The target was a NIPSNAP family protein from Herbaspirillum huttiense.

Target sequence: MIYELREYTLDPGRAPIYFELFTQVGMPIRGHDYGRLVGNWTIMGERTRFLHLWQYQSLGDRVEKRGQLGAVASWKSDFLPLAAANVESQHLTILNPAGGHIAADVHYCIGAHNKTLHRFSCRLGCAVQVAQHLQANNQDLDGIWIGELPDPNQVWVLATDSIAPIAWRNHPALGILSHNVQQLAPGPY

Starting binder sequence: MVSAGFVRYARRYRRRFRRYARRNGPTSPYNQRVLAELDAYVRDLEVRLAEGIAAVARVEARA

Folding the sequences together gives this model.
Amino acid sequence: MIYELREYTLDPGRAPIYFELFTQVGMPIRGHDYGRLVGNWTIMGERTRFLHLWQYQSLGDRVEKRGQLGAVASWKSDFLPLAAANVESQHLTILNPAGGHIAADVHYCIGAHNKTLHRFSCRLGCAVQVAQHLQANNQDLDGIWIGELPDPNQVWVLATDSIAPIAWRNHPALGILSHNVQQLAPGPY
Amino acid sequence: MVSAGFVRYARRYRRRFRRYARRNGPTSPYNQRVLAELDAYVRDLEVRLAEGIAAVARVEARA
């Protein structure tokens, strides 16, 4: 299994219109048939960011399913151009499961509840040991992932509550270079 | 056409944006315009939901 975190930066004031299209048009067309939706969230701002996490069997499965979706007439006519008109930019991250509930159960669904998203940037070769440390020192994480593309030296964590503090500045052998934390609010789906 | 669930989400989004605007630019004309547009949009959603409920009731009464 591989995961894709999609982050859309929405044009100012356009987030509700995008969310209506996503929930009332897009999801009725695609559902879970062209990649499984695992969860979706927002980060409030002048340009609201929309995060949505998808599951595929492999990168090859992703290529096939995205090609099939792109050929669906109603997707091309009723969703994609209307939705895209509200999106300033996108950032896509391919993720390998490495811990938490997502690694233990391929059917695990995170949903749209409030979460905390952590991203650890790691020294070359250290992402696996950082992921193992996080798994060993935390319980009930929604997921731990290691980046594939664009950056294989990242560890991503999704949690409902806080994670165990890591004094990574005092433990340079662990190889953490930085730690970013984002509060995720519920998504529309 | 528009679901009750989405209308509830849109109301919550408006509340969150209002909080965001209060923290990050309470006098910003830009944020004030976005809030006004969001209020109008939610009112429009509420009308569309009510119209959809009425349309379904008419179809069901014919059965």

All structures and binding effects described here were predicted computationally, and none was measured.

The first mutant changed binder valine 2 to glutamine, arginine 16 to glutamate and tyrosine 41 to leucine. Val2 had grazed target Glu20 and Gln24, Arg16 had rested on target Met44, and Tyr41 had covered target Pro16 and Ile17, hydrogen bonding to Glu20 and the Pro16 backbone. Predicted affinity fell sharply against the starting design, which remained the template. No reliable complex emerged, though the loss of the tyrosine hydroxyl plausibly contributed.

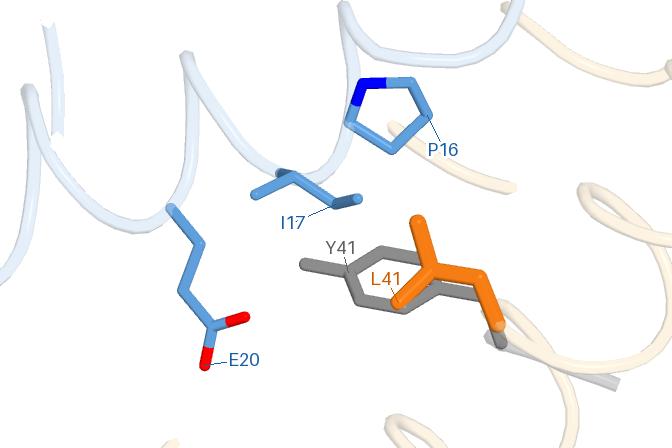
Binder tyrosine 41 to leucine near target Pro16, Ile17 and Glu20, with the old side chain gray, the new one orange and target residues blue. Each close-up shows one of several predicted models, with close polar atoms joined by dashes; only those that persist from model to model count as bonds in the text.

The second mutant changed binder serine 3 to asparagine, phenylalanine 6 to tyrosine and leucine 38 to alanine. On the target, these had respectively hydrogen bonded to Gln24, lain against Phe19, Glu20 and Thr23, and touched Pro16. The combination was predicted to be strongly deleterious. Asn3 retained only part of the bonding to Gln24, Tyr6 bonded to the target backbone at Pro16 and Glu20, and Ala38 lost contact. The new polar bonds may not have compensated for lost packing.

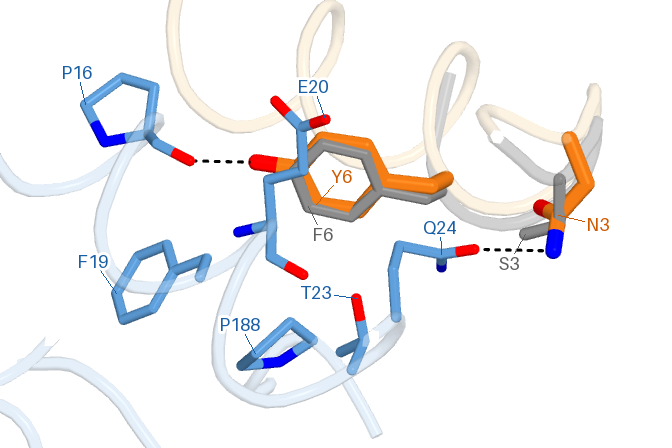
Binder phenylalanine 6 to tyrosine and serine 3 to asparagine near target Phe19, Glu20 and Gln24.

Binder phenylalanine 6 to tyrosine was next combined with tyrosine 13 to serine and tyrosine 41 to arginine. Besides the Phe6 and Tyr41 contacts above, Tyr13 had nestled against target Ala15, Pro16, Phe19 and Met44 and hydrogen bonded to target Thr48. A large fall in predicted affinity followed. The binder could not be placed with confidence, perhaps because rings covering target Pro16 had been removed.

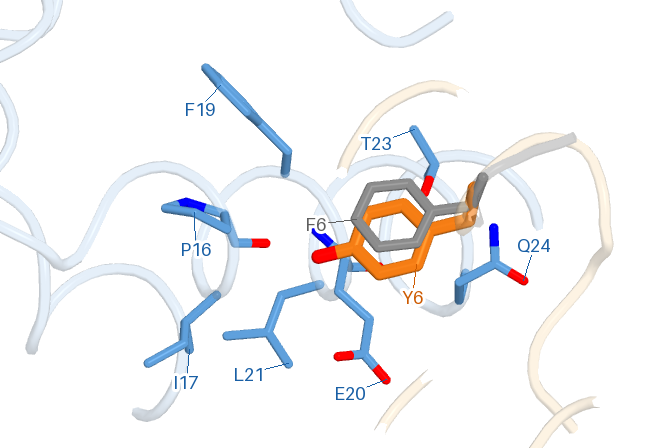
Binder phenylalanine 6 to tyrosine, overlaid on the template pose near target Phe19, Glu20 and Thr23.

Binder glutamate 60 to tryptophan altered a second-helix residue without persistent target contact. The replacement was predicted to be neutral and was not kept. Trp60 likewise found no lasting partner, which probably explained the result.

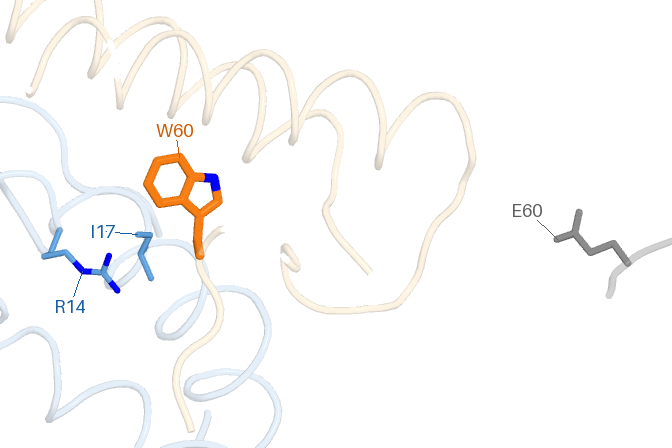
Binder glutamate 60 to tryptophan near target Arg14 and Ile17, with the old binder overlaid on the new pose.

The fifth mutant changed binder phenylalanine 17 to glutamine, where the ring had leaned on target Met44. Predicted affinity rose, and this mutant became the template. Gln17 preserved that contact and hydrogen bonded to the backbone of target Gly45, while binder Tyr9 gained packing against target Pro186. An amide likely suited this loop because it could engage backbone polar groups, as phenylalanine could not.

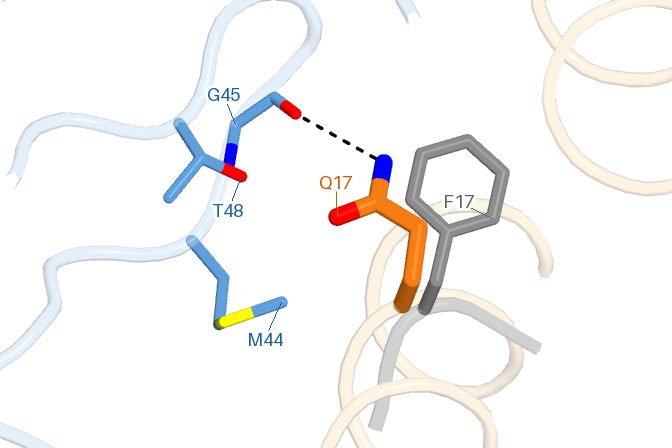
Binder phenylalanine 17 to glutamine near target Met44, Gly45 and Thr48.

The next replacements were binder alanine 4 to proline, tyrosine 9 to tryptophan and glutamine 17 to phenylalanine. Ala4 had no stable partner, Gln17 had held target Met44 and Gly45, and Tyr9 had contacted target Phe19 and Pro186 through Pro188, bonding to the Pro186 backbone. Together they were predicted to be deleterious. Pro4 stayed clear of the target and Trp9 added a backbone bond to target Gly187, but Phe17 surrendered the Gly45 bond. Reversing the earlier gain was a likely contributor.

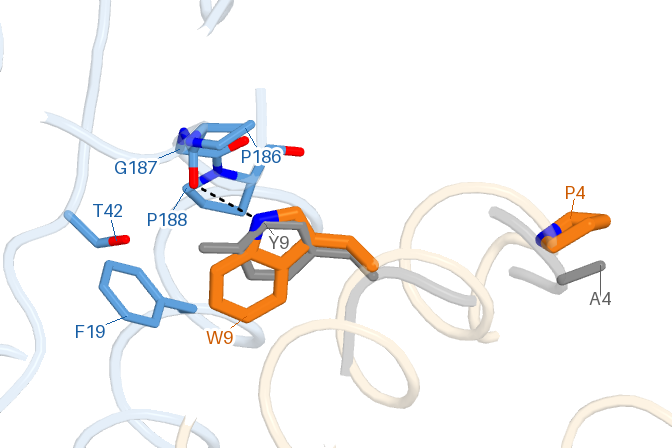
Binder tyrosine 9 to tryptophan and alanine 4 to proline near target Phe19 and Pro186 through Pro188.

The seventh mutant changed binder phenylalanine 6 to histidine, tyrosine 9 to methionine and tyrosine 30 to tryptophan. Phe6 and Tyr9 had shared target Phe19, while Tyr30 had touched target Pro12 and Glu46. Predicted affinity dropped steeply. No dependable binding geometry was obtained, although weaker aromatic packing around target Phe19 was a possible cause.

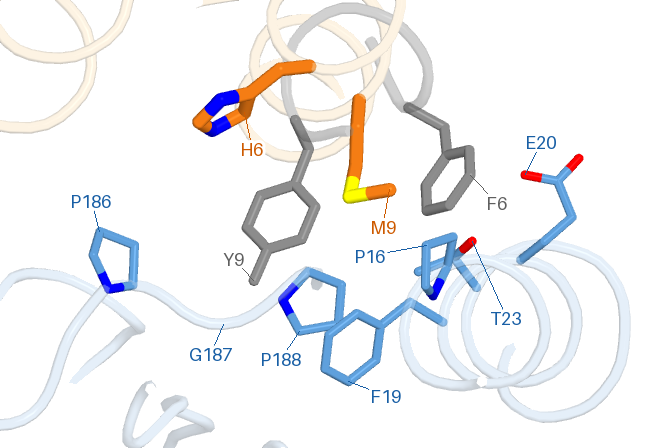
Binder tyrosine 9 to methionine and phenylalanine 6 to histidine near target Phe19, Glu20 and Pro186.

Binder tyrosine 9 to tryptophan was then joined by arginine 12 to glycine and arginine 16 to glutamate. Tyr9 had bridged target Phe19 and Pro186, Arg12 had lacked regular contact, and Arg16 had reached target Met44 and Ala185. The set was predicted to be highly deleterious. Trp9 preserved the tyrosine's contacts and Gly12 made none, but Glu16 lost Ala185, and binder Tyr13, Gln17 and Tyr41 each shed some packing. Glycine may have loosened the helix, and glutamate probably had too little reach.

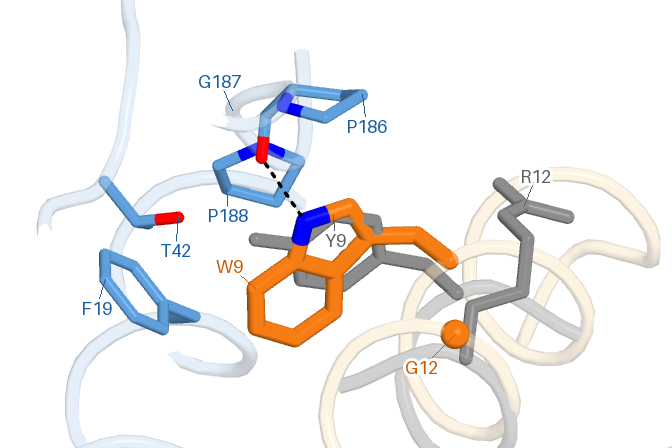
Binder tyrosine 9 to tryptophan and arginine 12 to glycine near target Phe19, Thr42 and Pro186.

The ninth mutant changed binder tyrosine 20 to arginine, leucine 38 to valine and arginine 48 to valine. Tyr20 had lain along target Met44 through Glu46, Leu38 had touched target Pro16, and Arg48 had formed a salt bridge with target Glu20. Predicted affinity fell substantially. The complex was too uncertain to interpret, but valine could not have supplied the ion pair and generally favors helices less.

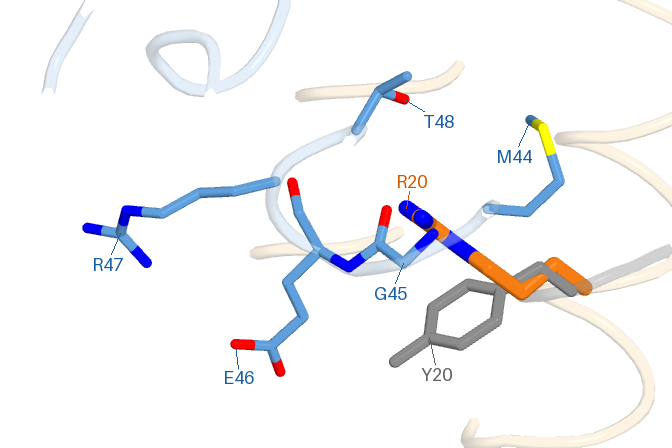
Binder tyrosine 20 to arginine, overlaid on the template pose near target Met44, Gly45 and Glu46.

Binder arginine 48 to methionine, tested alone, replaced the salt-bridge partner of target Glu20. This was predicted to be deleterious. Met48 made no sustained contact, suggesting that a long side chain was insufficient without the positive charge.

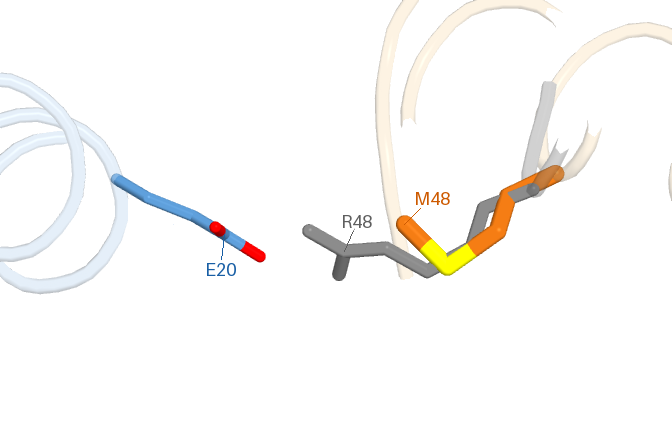
Binder arginine 48 to methionine near target Glu20.

The eleventh mutant changed binder alanine 10 to isoleucine, tyrosine 30 to arginine and leucine 49 to tyrosine. Only Tyr30 had consistently touched the target, at Pro12 and Glu46. The combination was predicted to be beneficial, and all three replacements entered the template. Ile10 reached target Pro16, and Arg30 kept the old contacts while forming a salt bridge with target Glu46, despite lying near the like-charged target Arg47. Tyr49 remained outside the interface. Binder Val34 gained target Pro12 and Gly13, whereas binder Tyr20 lost Glu46. Added nonpolar packing and charge pairing may both have helped, but neither was isolated.

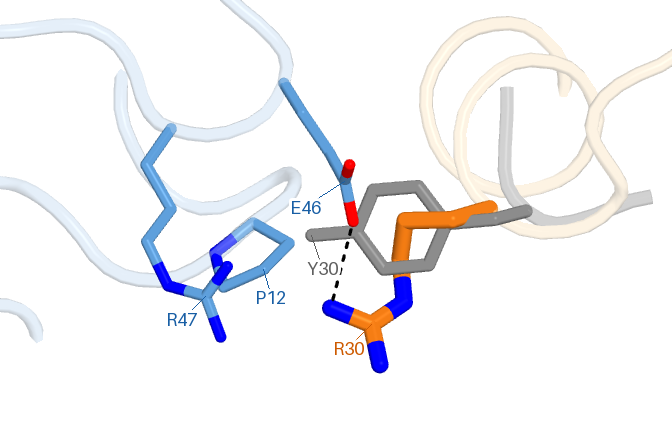
Binder tyrosine 30 to arginine near target Pro12, Glu46 and Arg47.

Binder arginine 16 to glutamate was next accompanied by valine 34 to threonine and glutamate 60 to tryptophan. In this template, Arg16 touched target Met44, Ala185 and Pro186 and bonded to the Pro186 backbone, Val34 met target Pro12 and Gly13, and Glu60 was unengaged. Predicted affinity fell. Glu16 retained only Met44 and Thr34 only Gly13, while Trp60 reached target Ile17. The losses probably outweighed that gain, since glutamate could not donate arginine's hydrogen bond and threonine was less hydrophobic than valine.

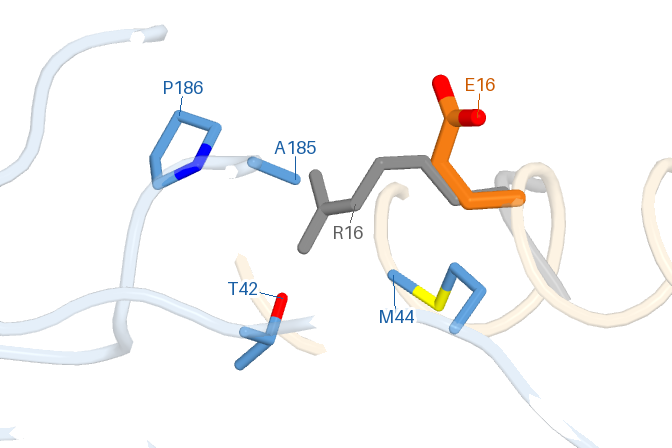
Binder arginine 16 to glutamate near target Met44, Ala185 and Pro186.

The thirteenth mutant changed binder phenylalanine 6 to leucine, arginine 16 to lysine and tyrosine 20 to arginine. Phe6 had covered target Phe19 and Glu20, Arg16 had spanned target Met44 and Pro186, and Tyr20 had rested on target Met44 and Gly45. The predicted effect was severely deleterious, and no trustworthy complex resulted. Loss of the flat rings or the guanidinium group could have been responsible.

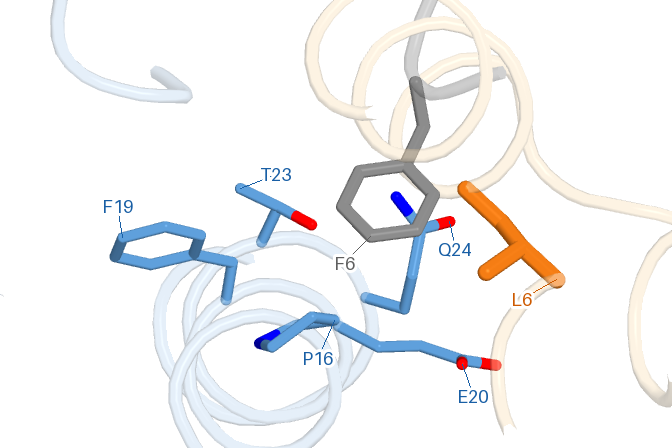
Binder phenylalanine 6 to leucine, overlaid on the template pose near target Phe19, Glu20 and Thr23.

Binder glutamate 37 to leucine altered a residue that had only brushed target Pro12 and Gly13. Predicted affinity fell markedly, and the binder's placement became uncertain. Such slight contacts did not explain so large an effect.

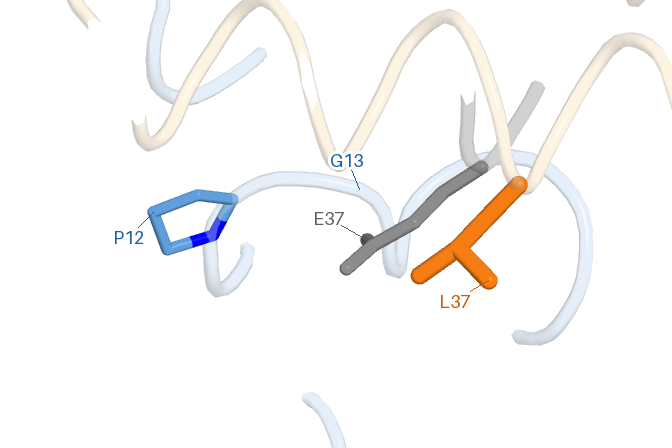
Binder glutamate 37 to leucine, overlaid on the template pose near target Pro12 and Gly13.

Binder tyrosine 9 to tryptophan was then tested alone, where the tyrosine had lain against target Phe19 and Pro186 through Pro188. Predicted affinity was essentially unchanged, and the template was retained. Trp9 traded packing on target Pro186 for Thr42 and hydrogen bonded to the Pro186 and Gly187 backbone. Either ring seemed acceptable, suggesting that the earlier losses with Trp9 arose from the accompanying replacements.

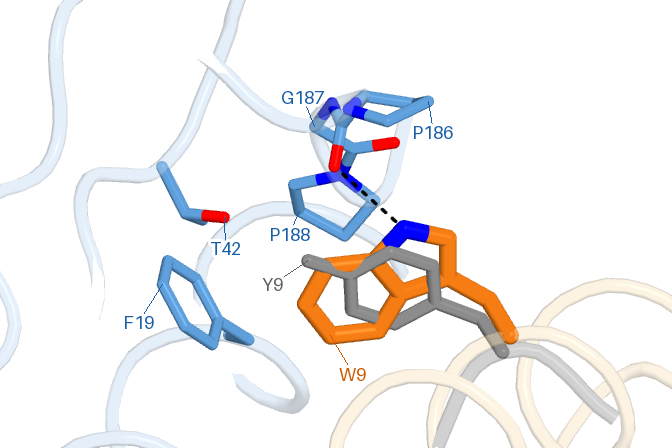
Binder tyrosine 9 to tryptophan near target Phe19, Thr42, Pro186 and Gly187.

The best design was the eleventh mutant, carrying binder Ile10, Gln17, Arg30 and Tyr49. Its interface was confidently modelled, and its predicted affinity exceeded that of the starting design.

Final binder sequence: MVSAGFVRYIRRYRRRQRRYARRNGPTSPRNQRVLAELDAYVRDLEVRYAEGIAAVARVEARA

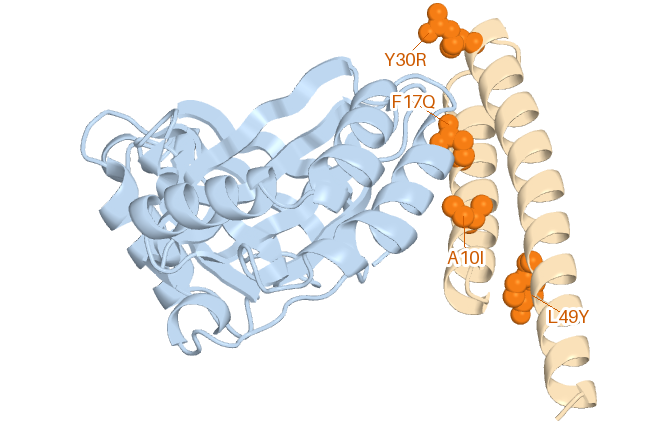
The final complex, with the target pale blue, the binder pale orange and side chains differing from the start as orange spheres.

Overall, the predictions favored aromatic and aliphatic cover over the target helix bearing Pro16 and Phe19, supplied by binder Phe6, Ile10, Tyr13, Leu38 and Tyr41, with binder Val34 against neighboring target Pro12 and Gly13. They also favored hydrogen bond donors facing target loop and strand backbone: binder Gln17 at Gly45, and binder Arg16 and a tyrosine or tryptophan at position 9 near Pro186. Binder Tyr20 covered target Met44 and Gly45, and arginines at binder positions 48 and 30 paired with target Glu20 and Glu46, respectively. Single replacements gave the clearest support to Gln17, Arg48 and, for unexplained reasons, Glu37. The predictions argued against neutralizing binder position 48 or placing leucine at 37 and, on evidence from combined replacements only, against glutamate at 16, shortening Leu38, or replacing the rings at 6, 13, 20 and 41.